Biochemist: The target is the IrrE N-terminal-like domain-containing protein from Eubacterium sp. An3: MDKRIVKYIKKRSAQWGIPFPEDTEQRLVDIERSFSQKNIHIKFVFDSYNGNILNACAGFFQSSPIRVYQEWAAYLILRGDNADVKNAFLCTIGHELTHQEGKDISPFRHFLNIRFIAWVNEIHADFGAEDKMLEQSRSRLITAMQFKRSQKKKDRDSCTHPSWKRRIHYAESFEIFDEKLIRQIAKDTRCKDKKIIQKVVNYYTK

The starting binder is a nanobody, numbered sequentially: QVQLQESGGGLVQAGGSLRLSCAASGSISRYPRMGWYRQAPGKQREFVAISGAFDTDYAGSVKGRFTISRDNAKNTVYLQMNSLEPEDTAVYYCNVRLNRRRYWGQGTQVTVSA

In silico complex, binder last:
């Protein structure tokens, strides 16, 4: 277990006024193991750039573990009994599993339309997280998004991700991930390349 | 789109066991929500069991007797049915829910004789 994660959790323990568990490293290992028993591979990793917010990242290969960063580790250790934390984490893992299983279109191969393709991949993964839940799955997805949005100081669109406000709007406004949603994302990202839009539509709606 | 094929149905005496199988087009790891439903003659199709990515659930009438499982190596979802009763007689359907759409197999007949 990376010692920087344990140090980060100890800092959050002090900030939140929640006692630091002496067996923190073992609890993190036990979480990794519990998912491995379900054939879901996660790994707690430290990332000074992306890991100070609730974030996780799918690996490049389907066999690679989903990287779960230190802010999530802190929430799971210190606030893991909270139902909203549990729900948001499961939705986050479901989102990352969809990236791995859905074989995202690489934005690298379509450099002129990076924002459009990246946003489609993210929204597809959001809707895929819904498919991993047994019941009340749209409500759980939206609640998870609202929880993660509430943890950010600033919620903005980026080249690689829509804002949480926008992701929530897609989940509220579109019943399924389909051509209509993909074309709305093209409009929102100002992509006017009709060939790429149709290729993305064909890829995801087959 | 999604193609499902059930197998393993048949005739069995009360108290017996059967194992139903469901094969899906592509890898079953693509279908994190797969389940089983059943329909007896003259009745509505009813929920039996479902396997999600993180958990499973069962109808109360089959809990403890039926077990849903997955075998990624064989690309198959199973329903192990133990302690079968005549009331379990039905056509059993494999189901995938993906993108809020439901996909169904053709069904396999299970008949439990008294």
């Amino acid at each position: 277990m990376d010692k920087r994660i344990v140090k980060y959790i100890k800092k959050r323990s002090a900030q939140w006024g929640i006692p630091f568990p002496e067996d923190t490293e073992q609890r993190l290992v036990d979480i990794e193991r519990s998912f491995s028993q379900k054939n879901i591979h996660i790994k707690f990793v430290f990332d000074s750039y992306n890991g100070n917010i609730l974030n996780a990242c799918a690996g490049f290969f389907q066999s690679s573990p989903i990287r779960v960063y230190q802010e999530w580790a802190a929430y799971l250790i210190l606030r893991g009994d909270n139902a909203d934390v549990k729900n948001a984490f499961l939705c986050t893992i479901g989102h990352e599993l969809t990236h791995q299983e859905g074989k995202d279109i690489s934005p690298f191969r379509h450099f002129l339309n990076i924002r459009f393709i990246a946003w489609v991949n993210e929204i597809h993964a959001d809707f895929g997280a819904e498919d991993k839940m047994l019941e009340q799955s749209r409500s759980r997805l939206i609640t998870a998004m609202q929880f993660k949005r509430s943890q950010k100081k600033k919620d903005r669109d980026s080249c690689t991700h829509p804002s949480w406000k926008r992701r929530i709007h897609y989940a509220e406004s579109f019943e399924i991930f389909d051509e209509k949603l993909i074309r709305q994302i093209a409009k929102d990202t100002r992509c006017k390349d009709k060939k790429i839009i149709q290729k993305v539509v064909n890829y995801y709606t087959k | 789109q999604v193609q499902l094929q059930e197998s393993g149905g048949g005739l069995v005496q009360a108290g017996g066991s059967l194992r139903l199988s469901c094969a899906a087009s592509g890898s079953i790891s693509r279908y994190p929500r797969m389940g089983w439903y059943r329909q007896a003659p003259g009745k509505q199709r009813e929920f039996v069991a479902i396997s999600g990515a993180f958990d499973t659930d069962y109808a109360g009438s089959v809990k403890g007797r039926f077990t849903i499982s997955r075998d990624n190596a064989k690309n198959t979802v199973y329903l192990q049915m133990n302690s079968l009763e005549p009331e379990d007689t039905a056509v059993y359907y494999c189901n995938v829910r993906l993108n809020r759409r439901r996909y169904w197999g053709q069904g396999t007949q299970v008949t439990v004789s008294a």

Structural biologist: Every structure and effect on binding here is predicted by computer, not measured.

Biochemist: The first round changes the binder's CDR2 loop: isoleucine 50 to threonine, glycine 52 to tyrosine and phenylalanine 54 to leucine. Ile50 touches target Leu134, Gly52 grazes the surface, and Phe54 nestles among target Phe35, Ile40, Leu90, Ile93, Lys132 and Met133. Is the binder predicted to be stickier?

Structural biologist: No, less sticky. The binder shifts, and Tyr52 lies against target residues 132 to 134, but Thr50 loses steady contact and Leu54 leaves target Phe35 and Ile40. Lost hydrophobic packing may be responsible.

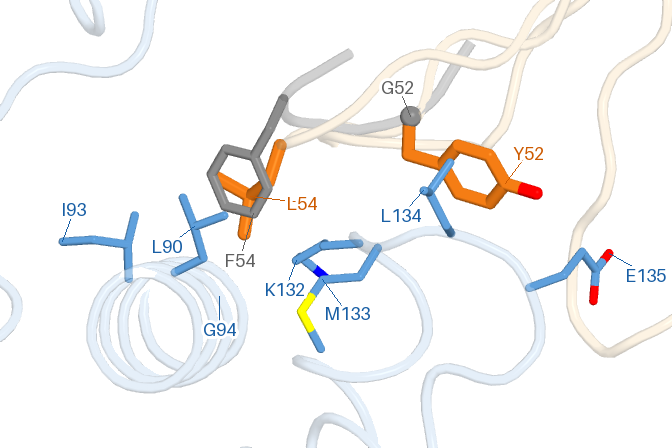
Phenylalanine 54 to leucine and glycine 52 to tyrosine near target Leu90, Lys132 and Leu134, with old side chains gray, new ones orange and target residues blue. The close-ups each come from a single predicted structure, whose polar contacts are dashed; the text goes by what most predictions agree on, which may be fewer bonds.

Biochemist: Next come arginine 33 to phenylalanine in CDR1, with arginine 97 to methionine and arginine 101 to leucine in CDR3. Arg33 hydrogen-bonds to the target backbone at Glu130 and Met133; the others brush target Ser137 and Ile176, respectively. A better binder, by prediction?

Structural biologist: No, a far worse one, with no reliable placement. Phenylalanine cannot supply those hydrogen bonds, though removing three positive charges could also matter.

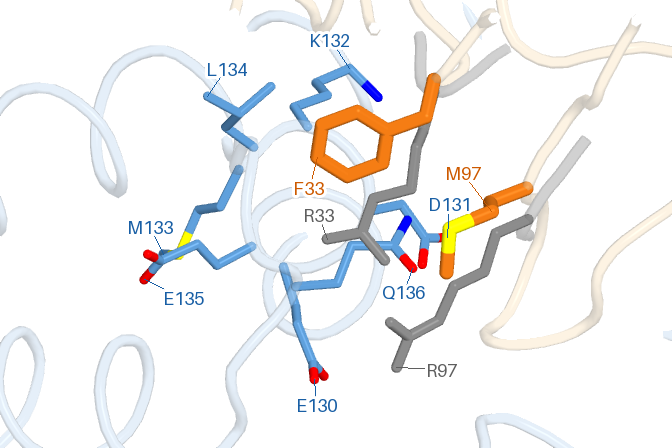
Arginine 33 to phenylalanine and arginine 97 to methionine near target Glu130, Met133 and Gln136.

Biochemist: Could you check whether phenylalanine 54 to leucine alone, in that hydrophobic pocket, gives the target a stronger predicted partner?

Structural biologist: No, a weaker one. The binder shifts, and Leu54's backbone hydrogen-bonds to target Lys38, but of its old packing only target Leu90 and Lys132 remain. Leucine probably underfills the pocket.

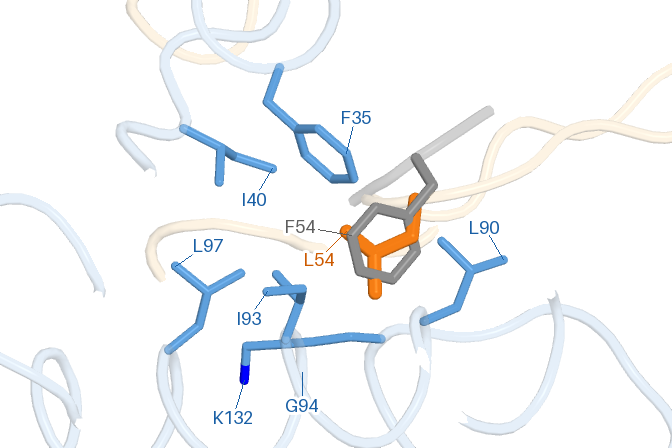
Phenylalanine 54 to leucine near target Phe35, Ile40 and Leu90.

Biochemist: Good or bad for predicted binding: phenylalanine 54 to leucine with asparagine 99 to phenylalanine? Asn99, in CDR3, touches target Ile176 and Phe177 and hydrogen-bonds with target Asp131 and Phe177.

Structural biologist: Very bad, and no dependable pose emerges. That is worse than Leu54 alone, perhaps because two anchoring points are disturbed together.

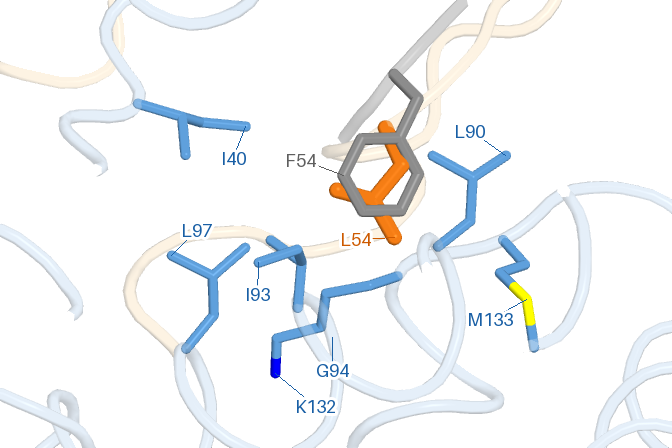
Phenylalanine 54 to leucine near target Ile40, Leu90 and Ile93.

Biochemist: Does arginine 33 to tryptophan, at the residue bonding to the target's backbone, make the modelled binder stickier?

Structural biologist: No, less sticky. Trp33 keeps arginine's contact with target Leu134 but loses both hydrogen bonds, which suggests bulk cannot replace them.

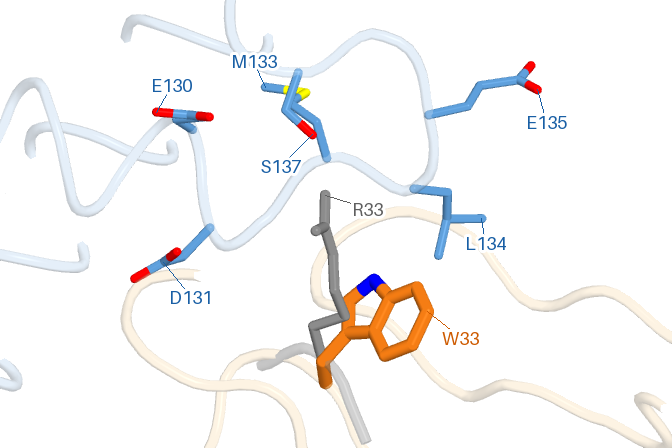
Arginine 33 to tryptophan near target Glu130, Met133 and Leu134.

Biochemist: Back in the pocket, is phenylalanine 54 to aspartate expected to make a better binder?

Structural biologist: No, a much worse one, without a credible pose. Burying a charge among greasy side chains is probably too costly.

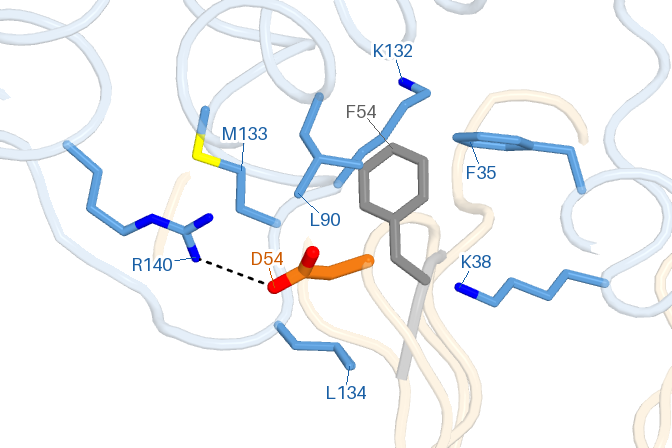
Phenylalanine 54 to aspartate near target Phe35, Leu90 and Met133.

Biochemist: Does arginine 33 to glutamate with phenylalanine 54 to leucine, changing both the backbone-bonding residue and the pocket residue, give a stronger predicted partner?

Structural biologist: No, a far weaker one that cannot be placed with confidence. Glutamate cannot donate arginine's hydrogen bonds and may repel target Glu130 and Asp131, compounding the cost of leucine.

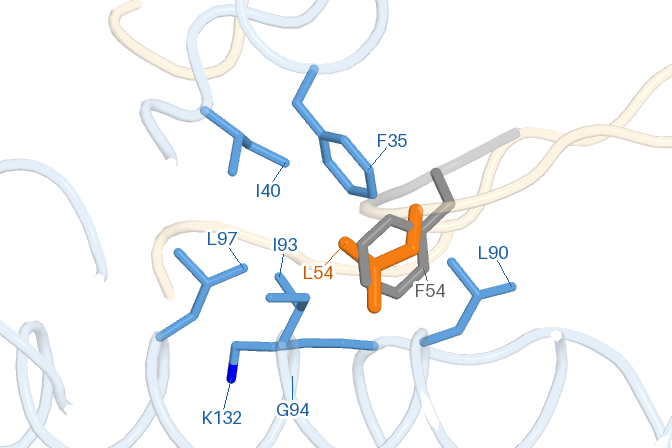
Phenylalanine 54 to leucine near target Phe35, Ile93 and Leu97.

Biochemist: The starting binder is still the best design so far. Good or bad for modelled binding: glycine 52 to valine, leucine 98 to phenylalanine and asparagine 99 to phenylalanine? Gly52 skims target Lys132 and Leu134, Leu98 skims target Asp131, and Asn99 sits against target Ile176 and Phe177.

Structural biologist: Good, and all three carry forward. Val52 packs against target Lys132, Met133 and Leu134. Phe99 moves onto target His124, Phe127 and Gly128, keeping its backbone bond to target Asp131, which Phe98 only grazes. Binder Tyr31 also gains contacts. Added packing probably helps, though no single mutation can take the credit.

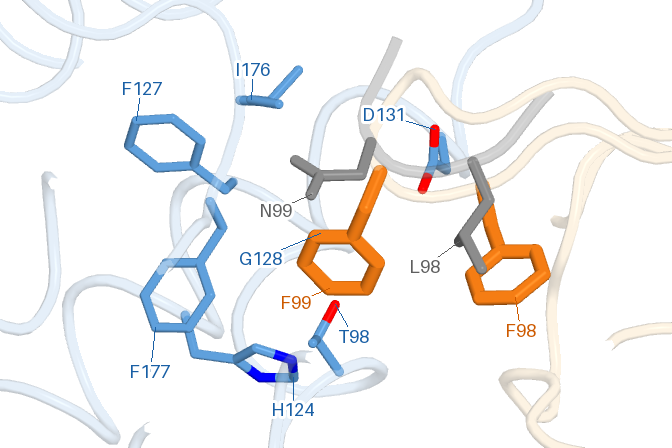
Asparagine 99 to phenylalanine and leucine 98 to phenylalanine near target His124, Phe127 and Asp131.

Biochemist: Tyr31, in CDR1, now touches target Leu97, Glu101 and Lys132, and its backbone hydrogen-bonds to that glutamate. Is tyrosine 31 to tryptophan predicted to be stickier?

Structural biologist: Yes, stickier, so it stays. Trp31 keeps the hydrogen bond and also reaches target Asn39 and Ile40. The larger ring plausibly covers more of this partly hydrophobic surface.

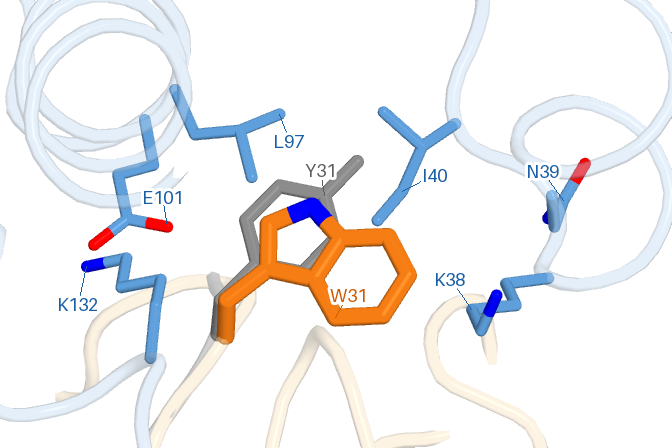
Tyrosine 31 to tryptophan near target Asn39, Ile40 and Leu97.

Biochemist: Take tryptophan 31 to valine, replacing that ring, with aspartate 57 to valine in CDR2, where Asp57 touches target Leu134. A better predicted binder?

Structural biologist: No, a far worse one. Val57 still touches target Leu134, but Val31 has no stable contact. Losing the ring is the likelier cause, although it isn't isolated.

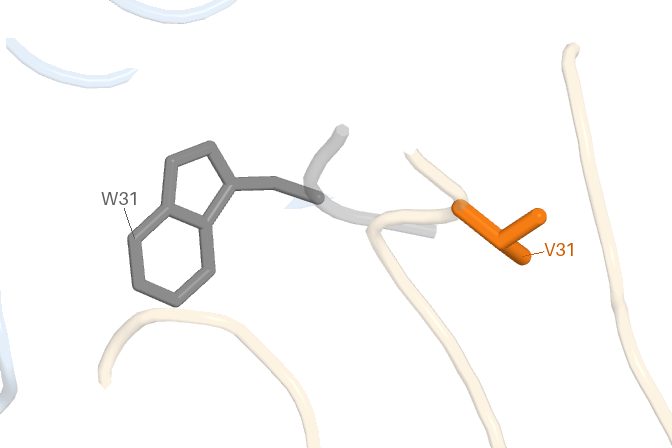
Tryptophan 31 to valine, with the old binder laid onto the new pose and no target residue close enough to draw.

Biochemist: Phe54 now also touches target Gly94 and Leu97. Would phenylalanine 54 to leucine give a stronger predicted partner than the best design so far?

Structural biologist: No, a weaker one. Leu54 keeps a backbone hydrogen bond with target Lys132 but loses target Ile40, Ile93, Gly94, Leu97 and Met133. Again it seems too small.

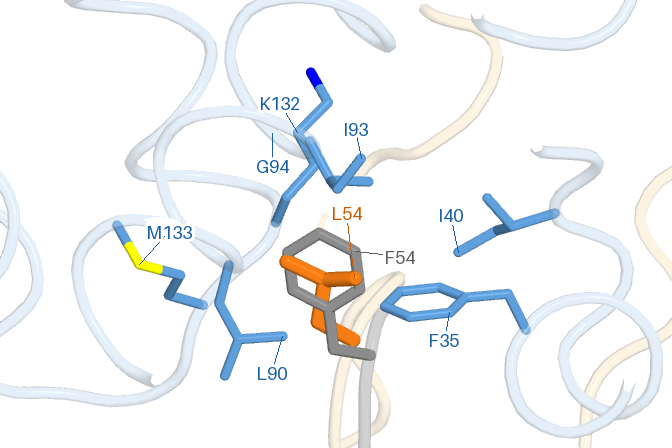
Phenylalanine 54 to leucine near target Ile40, Ile93 and Met133.

Biochemist: Good or bad in the prediction: arginine 30 to lysine with tryptophan 31 to phenylalanine? Arg30 rests on target Glu101, and Trp31 spans target Asn39, Ile40, Leu97 and Lys132.

Structural biologist: Bad. Yet Lys30 and Phe31 keep those contacts, so the contacts offer no clear explanation.

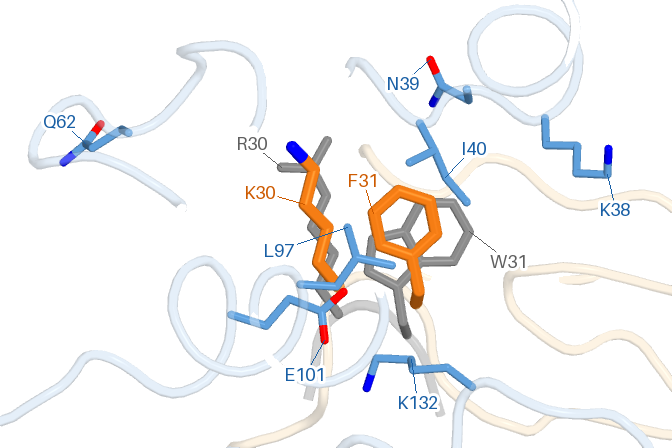
Tryptophan 31 to phenylalanine and arginine 30 to lysine near target Ile40, Leu97 and Glu101.

Biochemist: Ser29, in CDR1, touches target Glu101, and Asp55, in CDR2, touches target Leu134. Is serine 29 to proline with aspartate 55 to glycine expected to be stickier?

Structural biologist: Yes, stickier, and both are kept. Pro29 still touches target Glu101, while Gly55 hardly meets the target, so new contacts don't explain it. Proline may stiffen its loop, or removing a charge beside the hydrophobic pocket may help.

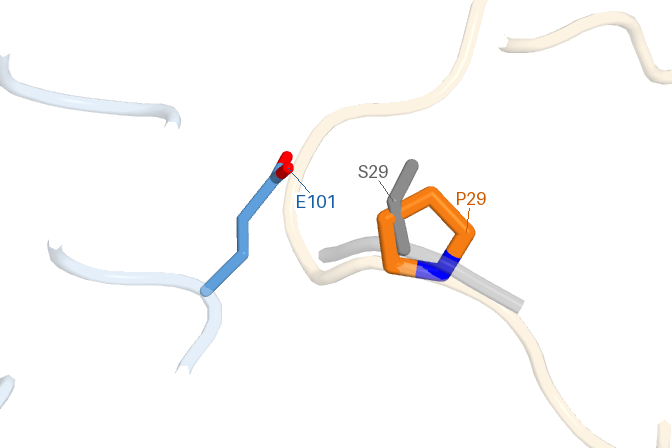
Serine 29 to proline beside target Glu101.

Biochemist: Now proline 29 to lysine, tryptophan 31 to methionine and arginine 100 to lysine. The first two lie against target Glu101, while Arg100, in CDR3, forms a salt bridge with target Glu130. A better binder, as modelled?

Structural biologist: No, a much worse one. Lys29 turns to target Gln62, Lys100 pairs with target Glu175 instead, and Met31 loses steady contact. The missing ring is again a suspect, though three things change.

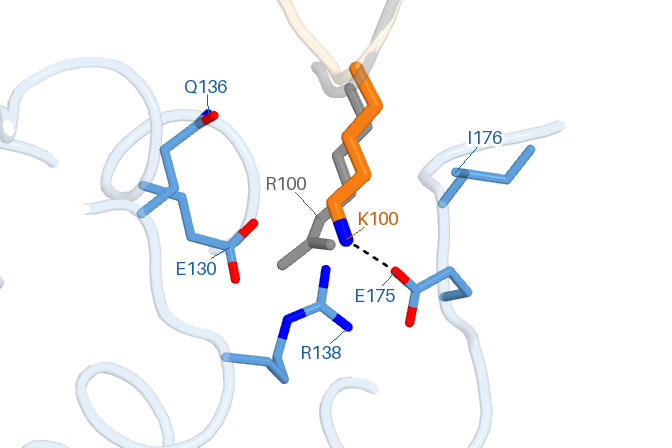
Arginine 100 to lysine near target Glu130, Arg138 and Glu175.

Biochemist: Trp31 currently touches target Leu97, Gln100, Glu101 and Lys132. Does tryptophan 31 to tyrosine give a stronger predicted partner?

Structural biologist: No, a roughly equivalent one, so tryptophan stays. Tyr31 keeps the backbone hydrogen bond and every contact but target Gln100. Tryptophan's earlier advantage may depend on the surrounding loops.

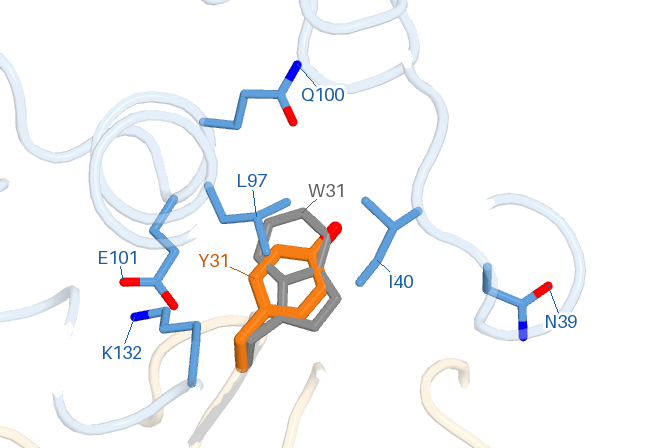
Tryptophan 31 to tyrosine near target Leu97, Gln100 and Glu101.

Biochemist: Which design is best overall?

Structural biologist: The one with Pro29, Trp31, Val52, Gly55, Phe98 and Phe99. It is predicted to bind far better than the start, with a confidently modelled interface: QVQLQESGGGLVQAGGSLRLSCAASGSIPRWPRMGWYRQAPGKQREFVAISVAFGTDYAGSVKGRFTISRDNAKNTVYLQMNSLEPEDTAVYYCNVRFFRRRYWGQGTQVTVSA

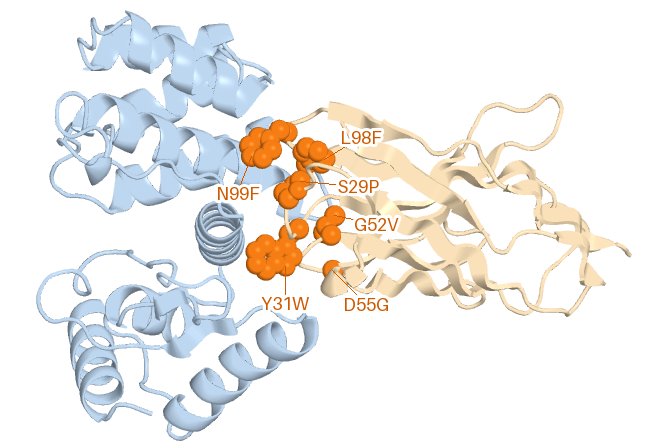
The final complex, with the target pale blue, the binder pale orange and side chains that differ from the start as orange spheres.

Biochemist: What does this target want from a binder?

Structural biologist: The predictions favor phenylalanine at binder position 54, filling the pocket around target Phe35, Ile40, Leu90 and Ile93. They favor tryptophan or tyrosine at 31, against target Leu97 and Lys132, and arginine at 33, hydrogen-bonding to the target backbone around Met133.

Binder Val52 and Phe99 add packing, Pro29 and Gly55 help as a pair, and Arg100 pairs with target Glu130, though none is shown to help on its own.

The predictions argue against leucine or aspartate at binder position 54 and against tryptophan at 33. Less certainly, since other mutations accompany them, they also disfavor phenylalanine or glutamate at 33 and nonaromatic side chains at 31.